Scientist: The target is ribosomal silencing factor RsfS from Shigella flexneri: MQGKALQDFVIDKIDDLKGQDIIALDVQGKSSITDCMIICTGTSSRHVMSIADHVVQESRAAGLLPLGVEGENSADWIVVDLGDVIVHVMQEESRRLYELEKLWS

The starting minibinder is: SSEIFQEIAERIIEVVEESNSEETAKRRLEEVKSDFESDDPHIRKFLRIMLPLGLRNFRYRNQ

Here is the predicted structure of the unmutated complex.
């Protein structure tokens, strides 16, 4: 599973747990870490953890093992690295602070 | 302000794009860590998350 199908899969899993303000940035052909960056907002540390865990578990069940997960012990910002897609699950304060969208927008 | 985070991210992207070996990428990412080391917990968290991500992206794209 790759490209648009992977992007749609991830968005669907974020939506399953009511992740907010989902954006997907197609960064193919740009100087970038990945082909697609997906960013969403969780309303609490528990919500952020739940969204990130759901993405991880559903990706594994679909046969796509995450390359890595970062930030789990402080759940204001968790990253799930799926290779072609990198998922950022953030509380609103952290999302506004780091402004990751500006890196490629 | 997000200017410091964008500067760190740009440095990491530069390492990923310019490095010809994993050894060089690791060394240059350690330089990024040292250059931006800070008592600010937000900068420390940004580095903790983004440095491993950069190295993993280097590996993924160079296979």
């Amino acid at each position: 599973m790759q490209g648009k199908a992977l992007q749609d899969f991830v968005i669907d899993k974020i939506d399953d747990l009511k992740g907010q303000d989902i954006i997907a940035l197609d960064v193919q052909g740009k100087s970038s870490i990945t082909d697609c960056m997906i960013i969403c907002t969780g309303t609490s540390s528990r919500h952020v953890m739940s969204i990130a865990d759901h993405v991880v578990q559903e990706s594994r069940a679909a046969g796509l093992l995450p390359l890595g997960v970062e930030g789990e012990n402080s759940a204001d910002w968790i990253v799930v690295d799926l290779g072609d897609v990198i998922v950022h699950v953030m509380q609103e304060e952290s999302r506004r602070l780091y402004e990751l969208e500006k890196l490629w927008s | 302000s997000s200017e410091i985070f964008q500067e760190i991210a740009e440095r990491i992207i530069e390492v990923v794009e310019e490095s010809n070996s994993e050894e060089t990428a690791k060394r240059r990412l350690e330089e990024v860590k040292s250059d931006f080391e800070s008592d600010d917990p937000h900068i420390r968290k940004f580095l903790r998350i983004m440095l491993p991500l950069g190295l993993r992206n280097f590996r993924y794209r160079n296979q």

Colleague: All structures and binding effects here are model predictions, so experiments might show something different.

Scientist: In the binder, Ile13 rests against the target's Ser31 and Trp104, while Tyr60 touches its Leu67 and Gly83 and hydrogen-bonds to Asp84. Would I13E with Y60R tighten or loosen the grip?

Colleague: Tighten it slightly, in the prediction, so this becomes the parent sequence. Glu13 hydrogen-bonds to target Ser31, Ser32 and Trp104, and Arg60 forms a salt bridge with target Asp81. Either swap could be responsible.

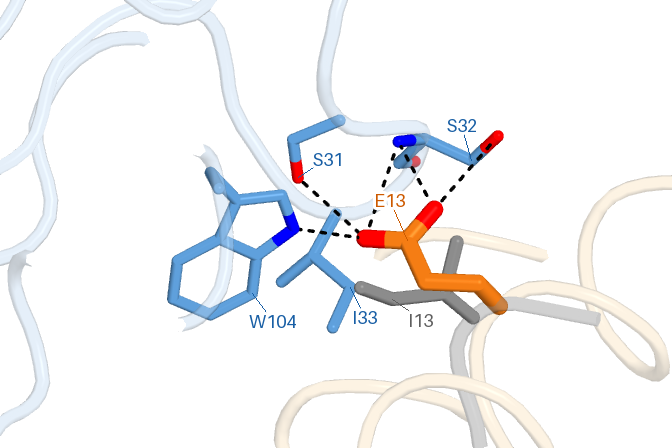
I13E beside target Ser31, Ser32, Ile33 and Trp104, with the old side chain gray, the new orange and target residues blue. Throughout, dashed lines are the polar contacts of just the one model drawn; only those that persist from model to model count as bonds in the text.

Scientist: What does reversing only the hydrogen-bonding glutamate, E13I, do to the strength of the complex?

Colleague: It weakens the modelled complex. Ile13 touches the target's serines but cannot hydrogen-bond through its side chain, which suggests this polar patch suits glutamate better than isoleucine.

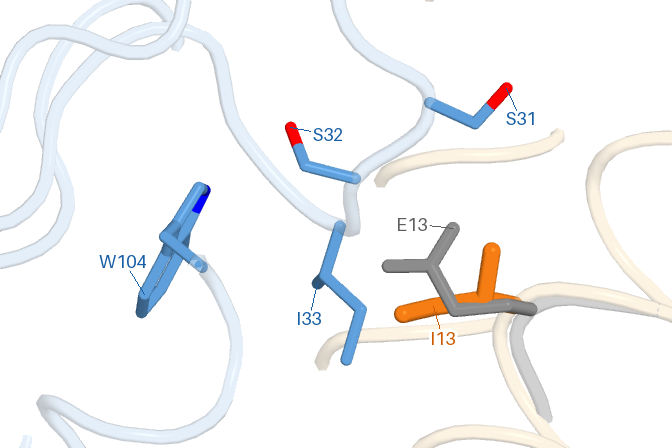
E13I beside target Ser31, Ser32, Ile33 and Trp104.

Scientist: Binder Lys45 pairs with target Asp76 and hydrogen-bonds to the backbone of Gly71, Ser74 and Trp77. Briefly, what is the expected effect of K45T?

Colleague: It is expected to diminish binding. Thr45 only touches target Tyr98. It has no charge and is probably too short to reach that loop.

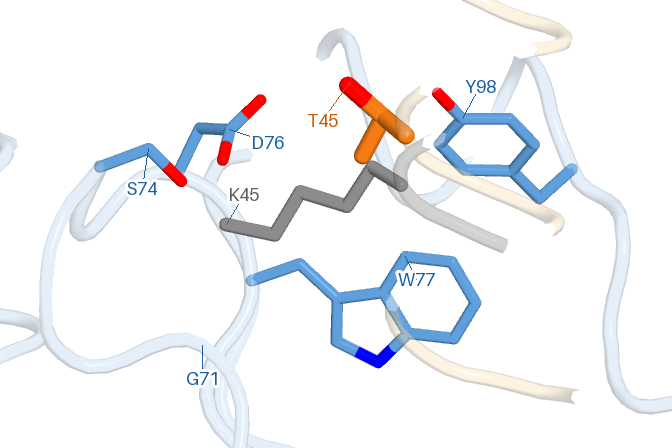
K45T among target Gly71, Ser74, Asp76, Trp77 and Tyr98.

Scientist: Binder Ser2 hydrogen-bonds to target Glu99, and binder Phe46 nestles against target Trp77, Tyr98 and Leu103. Is the mutant with S2A and F46P a worse binder than the parent sequence?

Colleague: Yes, it is predicted to bind far worse. Ala2 loses the hydrogen bond and Pro46 loses Leu103. Proline may also distort the binder's third helix, though this mutant cannot separate the swaps.

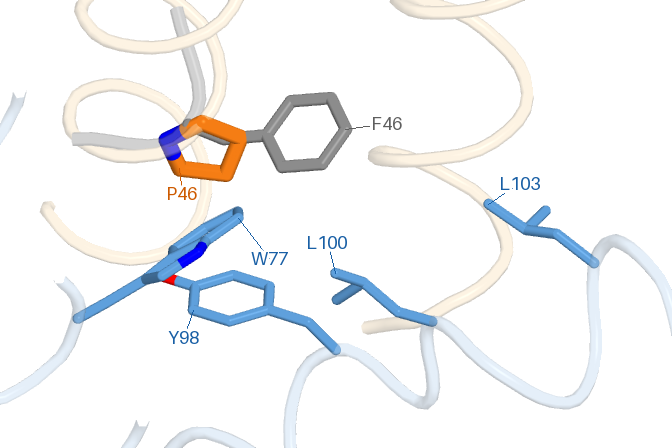
F46P beside target Trp77, Tyr98, Leu100 and Leu103.

Scientist: Summarise the consequence of E13V with R60Y, replacing the binder's links to the target's serines and Asp81.

Colleague: Predicted binding is essentially unaltered, and the parent sequence stays. Val13 contacts target Ser32 and Trp104, while Tyr60 regains its hydrogen bond to target Asp84. So glutamate is dispensable in this combination.

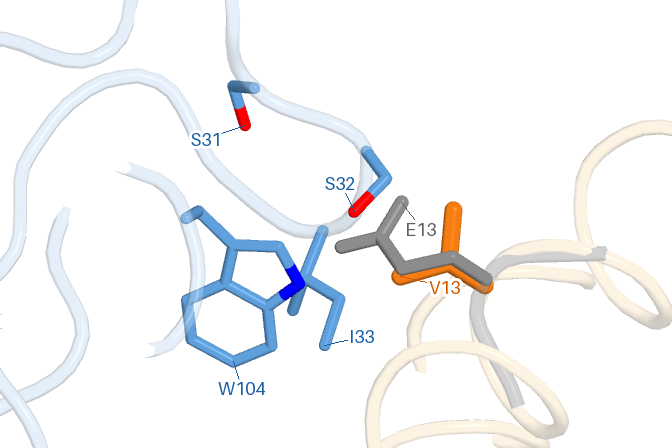
E13V beside target Ser31, Ser32, Ile33 and Trp104.

Scientist: Is F46W, in the hydrophobic patch formed by target Trp77, Tyr98 and Leu103, bad news for binding?

Colleague: Yes, binding is computed to be worse. Trp46 adds a contact with target Leu100, but binder Glu13 and Lys45 lose hydrogen bonds. The larger ring may nudge the binder out of position.

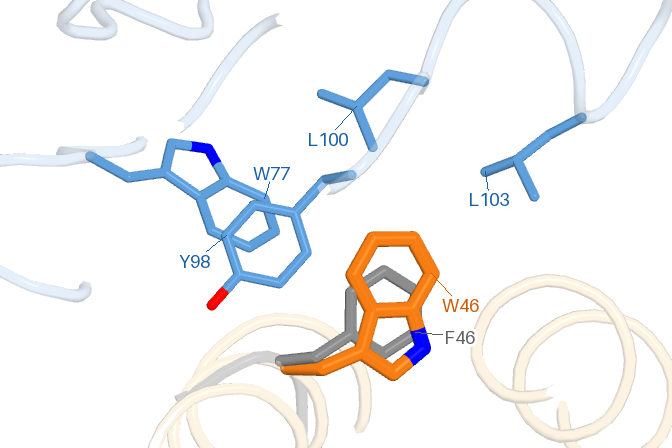
F46W beside target Trp77, Tyr98, Leu100 and Leu103.

Scientist: Binder Arg56 touches target Leu67 and bridges to Glu70 and Asp81. Would R56K tighten or loosen the grip?

Colleague: It slightly tightens the predicted grip and joins the parent sequence. Lys56 keeps only the Glu70 bridge, but binder Asn57 now hydrogen-bonds to Asp81 and binder Arg60 pairs with target Asp84. The neighbours may share these acids more favorably.

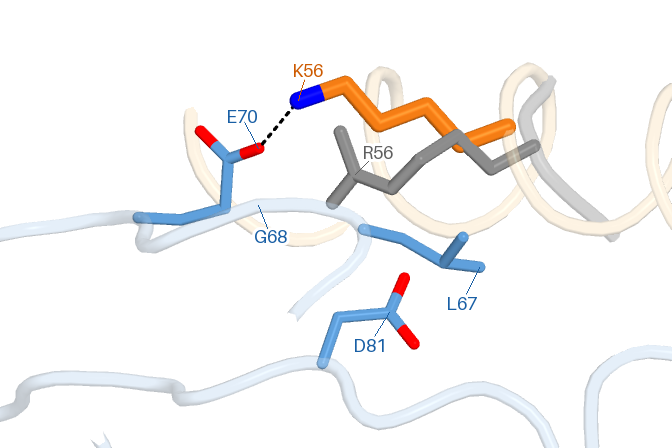
R56K near target Leu67, Gly68, Glu70 and Asp81.

Scientist: Binder Pro52 leans on target Glu70, and binder Arg61 lies against target Ser32, bonding to its backbone. What do P52Q and R61Q do to the strength of the complex?

Colleague: They weaken it greatly in the model. Gln52 only grazes Glu70, and Gln61 keeps the hydrogen bond without the packing. Looser packing or the lost positive charge could matter, but neither swap can be singled out.

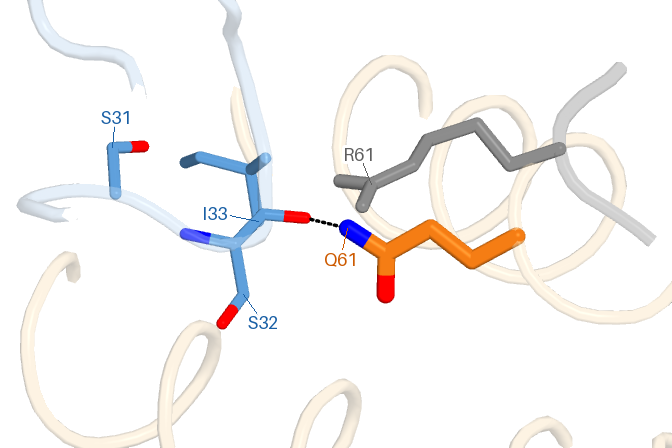
R61Q near target Ser31, Ser32 and Ile33.

Scientist: In short, what should F46P alone do, removing the ring that meets target Trp77, Tyr98 and Leu103?

Colleague: It is expected to diminish binding sharply, even with binder Ser2 intact. No reliable bound arrangement emerges, so there are no contacts to interpret. Proline lacks both the aromatic surface and the backbone hydrogen a helix uses, and both losses plausibly hurt.

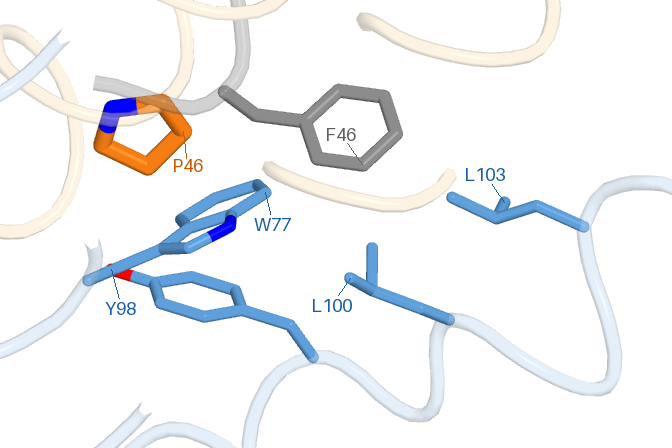
F46P with target Trp77, Tyr98, Leu100 and Leu103.

Scientist: Binder Lys45 holds target Ser74, Asp76 and Trp77. Does the K45R mutant bind worse than the parent sequence?

Colleague: Yes, far worse by prediction. Arg45 keeps the Asp76 salt bridge and the Trp77 backbone bond, but loses the Ser74 bonds and the close packing. Charge alone seems insufficient, and lysine's compact tip probably fits this loop better.

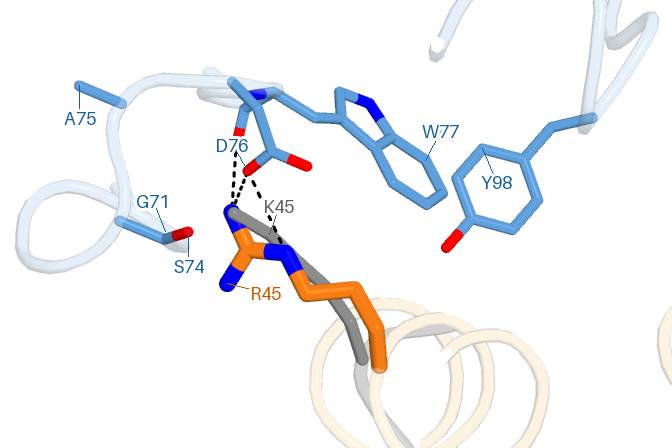
K45R among target Gly71, Ser74, Asp76, Trp77 and Tyr98.

Scientist: Binder Gly54 makes no consistent contact with the target. Summarise the consequence of G54W.

Colleague: Greatly reduced binding is predicted. Trp54 reaches target Ile33 and Trp104, while binder Glu13 loses its contact with Ile33 and its bond to target Ser31. The added bulk probably crowds a patch already occupied by the binder's first helix.

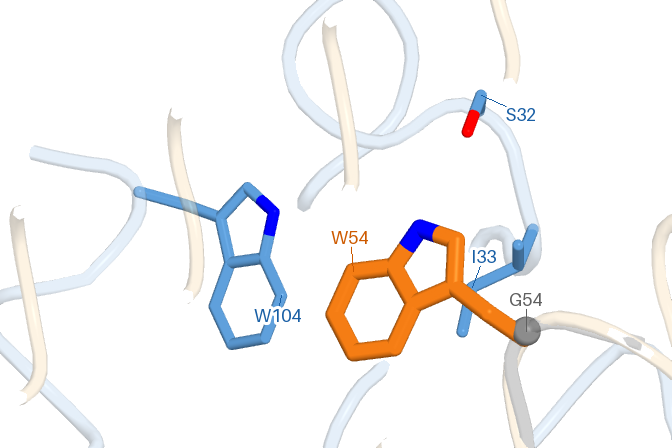
G54W near target Ser32, Ile33 and Trp104.

Scientist: Binder His42 contacts target Leu97 and Tyr98, and binder Ile49 sits on target Glu70, Gly71, Trp77 and Val79. Is H42M with I49W bad news?

Colleague: Yes, very bad news for predicted binding. The model cannot place this mutant with confidence. Tryptophan may be too large for the isoleucine's site, but losing the histidine could also contribute.

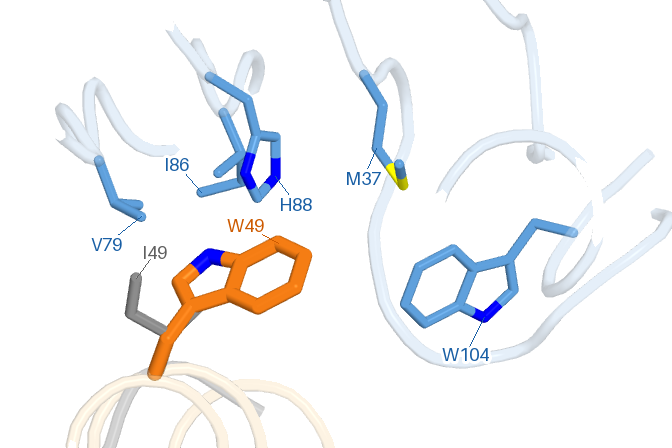
I49W, with the old binder laid onto the new pose, near target Met37, Val79, Ile86, His88 and Trp104.

Scientist: Would S2R, replacing the serine that hydrogen-bonds to target Glu99, tighten or loosen the grip?

Colleague: Loosen it considerably, the model says. Arg2 forms a salt bridge with Glu99 but also approaches target Lys102. Repulsion between those positive charges, or the shifted contacts around binder Glu13, may outweigh the bridge.

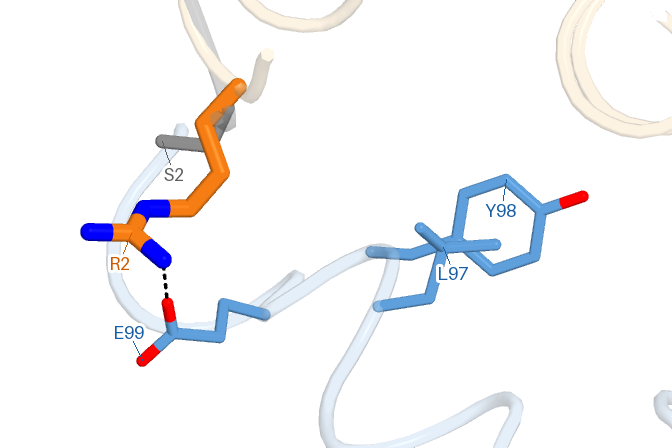
S2R near target Leu97, Tyr98 and Glu99.

Scientist: Binder Leu53 lies on the target's strands at Val79, Asp81 and Ile86. What does L53I do to the strength of the complex?

Colleague: It strengthens the modelled complex and is carried into the parent sequence. Ile53 touches target Glu70 and Val79, and binder Lys56 gains a contact with target Leu67. The different branching may seat the helix better, though the contacts don't clearly explain the gain.

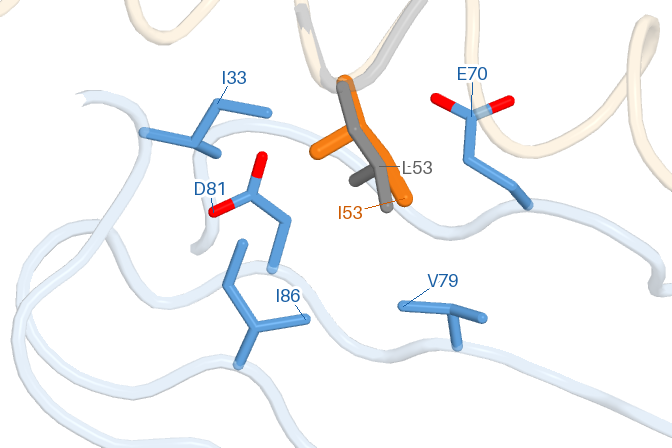
L53I among target Ile33, Glu70, Val79, Asp81 and Ile86.

Scientist: Binder Asn57 touches target Ile33 and bonds to Asp81. Binder Arg60 pairs with target Asp84 and bonds to the backbone of Ile33 and Gly83. What is the expected effect of N57Q with R60Y?

Colleague: Little or no effect is expected, so the parent sequence stays. Gln57 extends to target Gly83 and Ile86, and Tyr60 hydrogen-bonds to Asp84. The salt bridge goes, as do binder Lys45's bonds to the target backbone, so gains and losses may cancel.

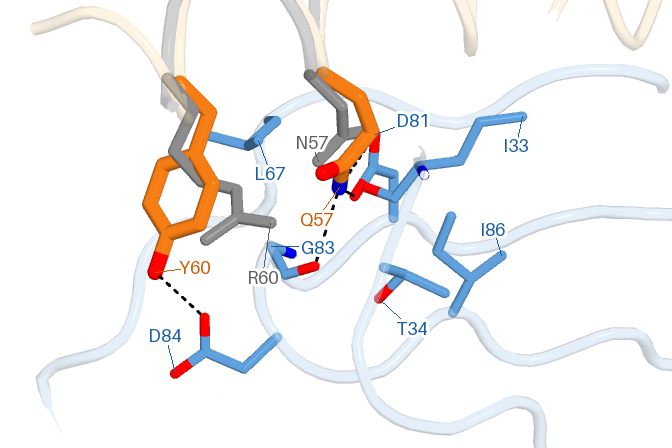
N57Q and R60Y among target Ile33, Leu67, Asp81, Gly83, Asp84 and Ile86.

Scientist: Which design comes out best overall?

Colleague: The one carrying I13E, L53I, R56K and Y60R. It is predicted to bind far better than the start, with a confidently modelled interface: SSEIFQEIAERIEEVVEESNSEETAKRRLEEVKSDFESDDPHIRKFLRIMLPIGLKNFRRRNQ

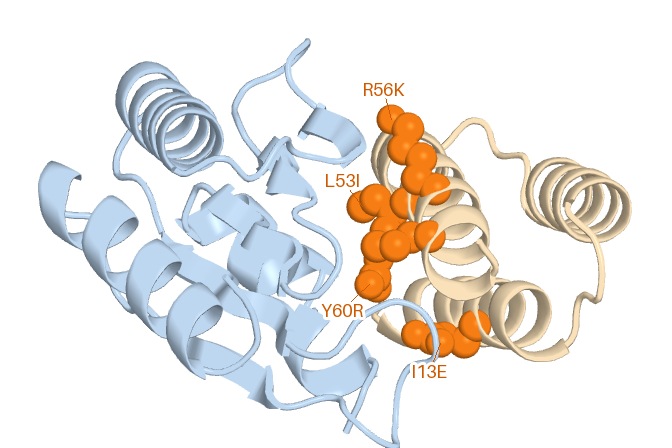
The final complex, with the target pale blue, the binder pale orange and side chains that differ from the start as orange spheres.

Scientist: So what does this target want from a binder?

Colleague: The predictions favor a hydrophobic strip on the binder's third helix, where Phe46, Ile49 and Ile53 together cover target Trp77, Val79, Tyr98 and Leu103. Beside it, they favor lysine at binder position 45 for the target's Ser74 and Asp76 loop, and slightly prefer lysine at 56, facing target Glu70.

On the first helix, Glu13 suits the target's serines and Trp104 better than isoleucine does, although valine paired with Tyr60 fares similarly. Binder position 60 accepts arginine or tyrosine in the combinations tried, each able to bond to target Asp84. Ser2 is worth keeping, as are binder His42, Ile49, Pro52 and Arg61, though the evidence for those four comes only from paired swaps.

The predictions argue against proline at 46, tryptophan at 46 or 54, threonine or arginine at 45, and arginine at 2, near the target's Lys102. An added contact or salt bridge can come at the cost of those its neighbours already make.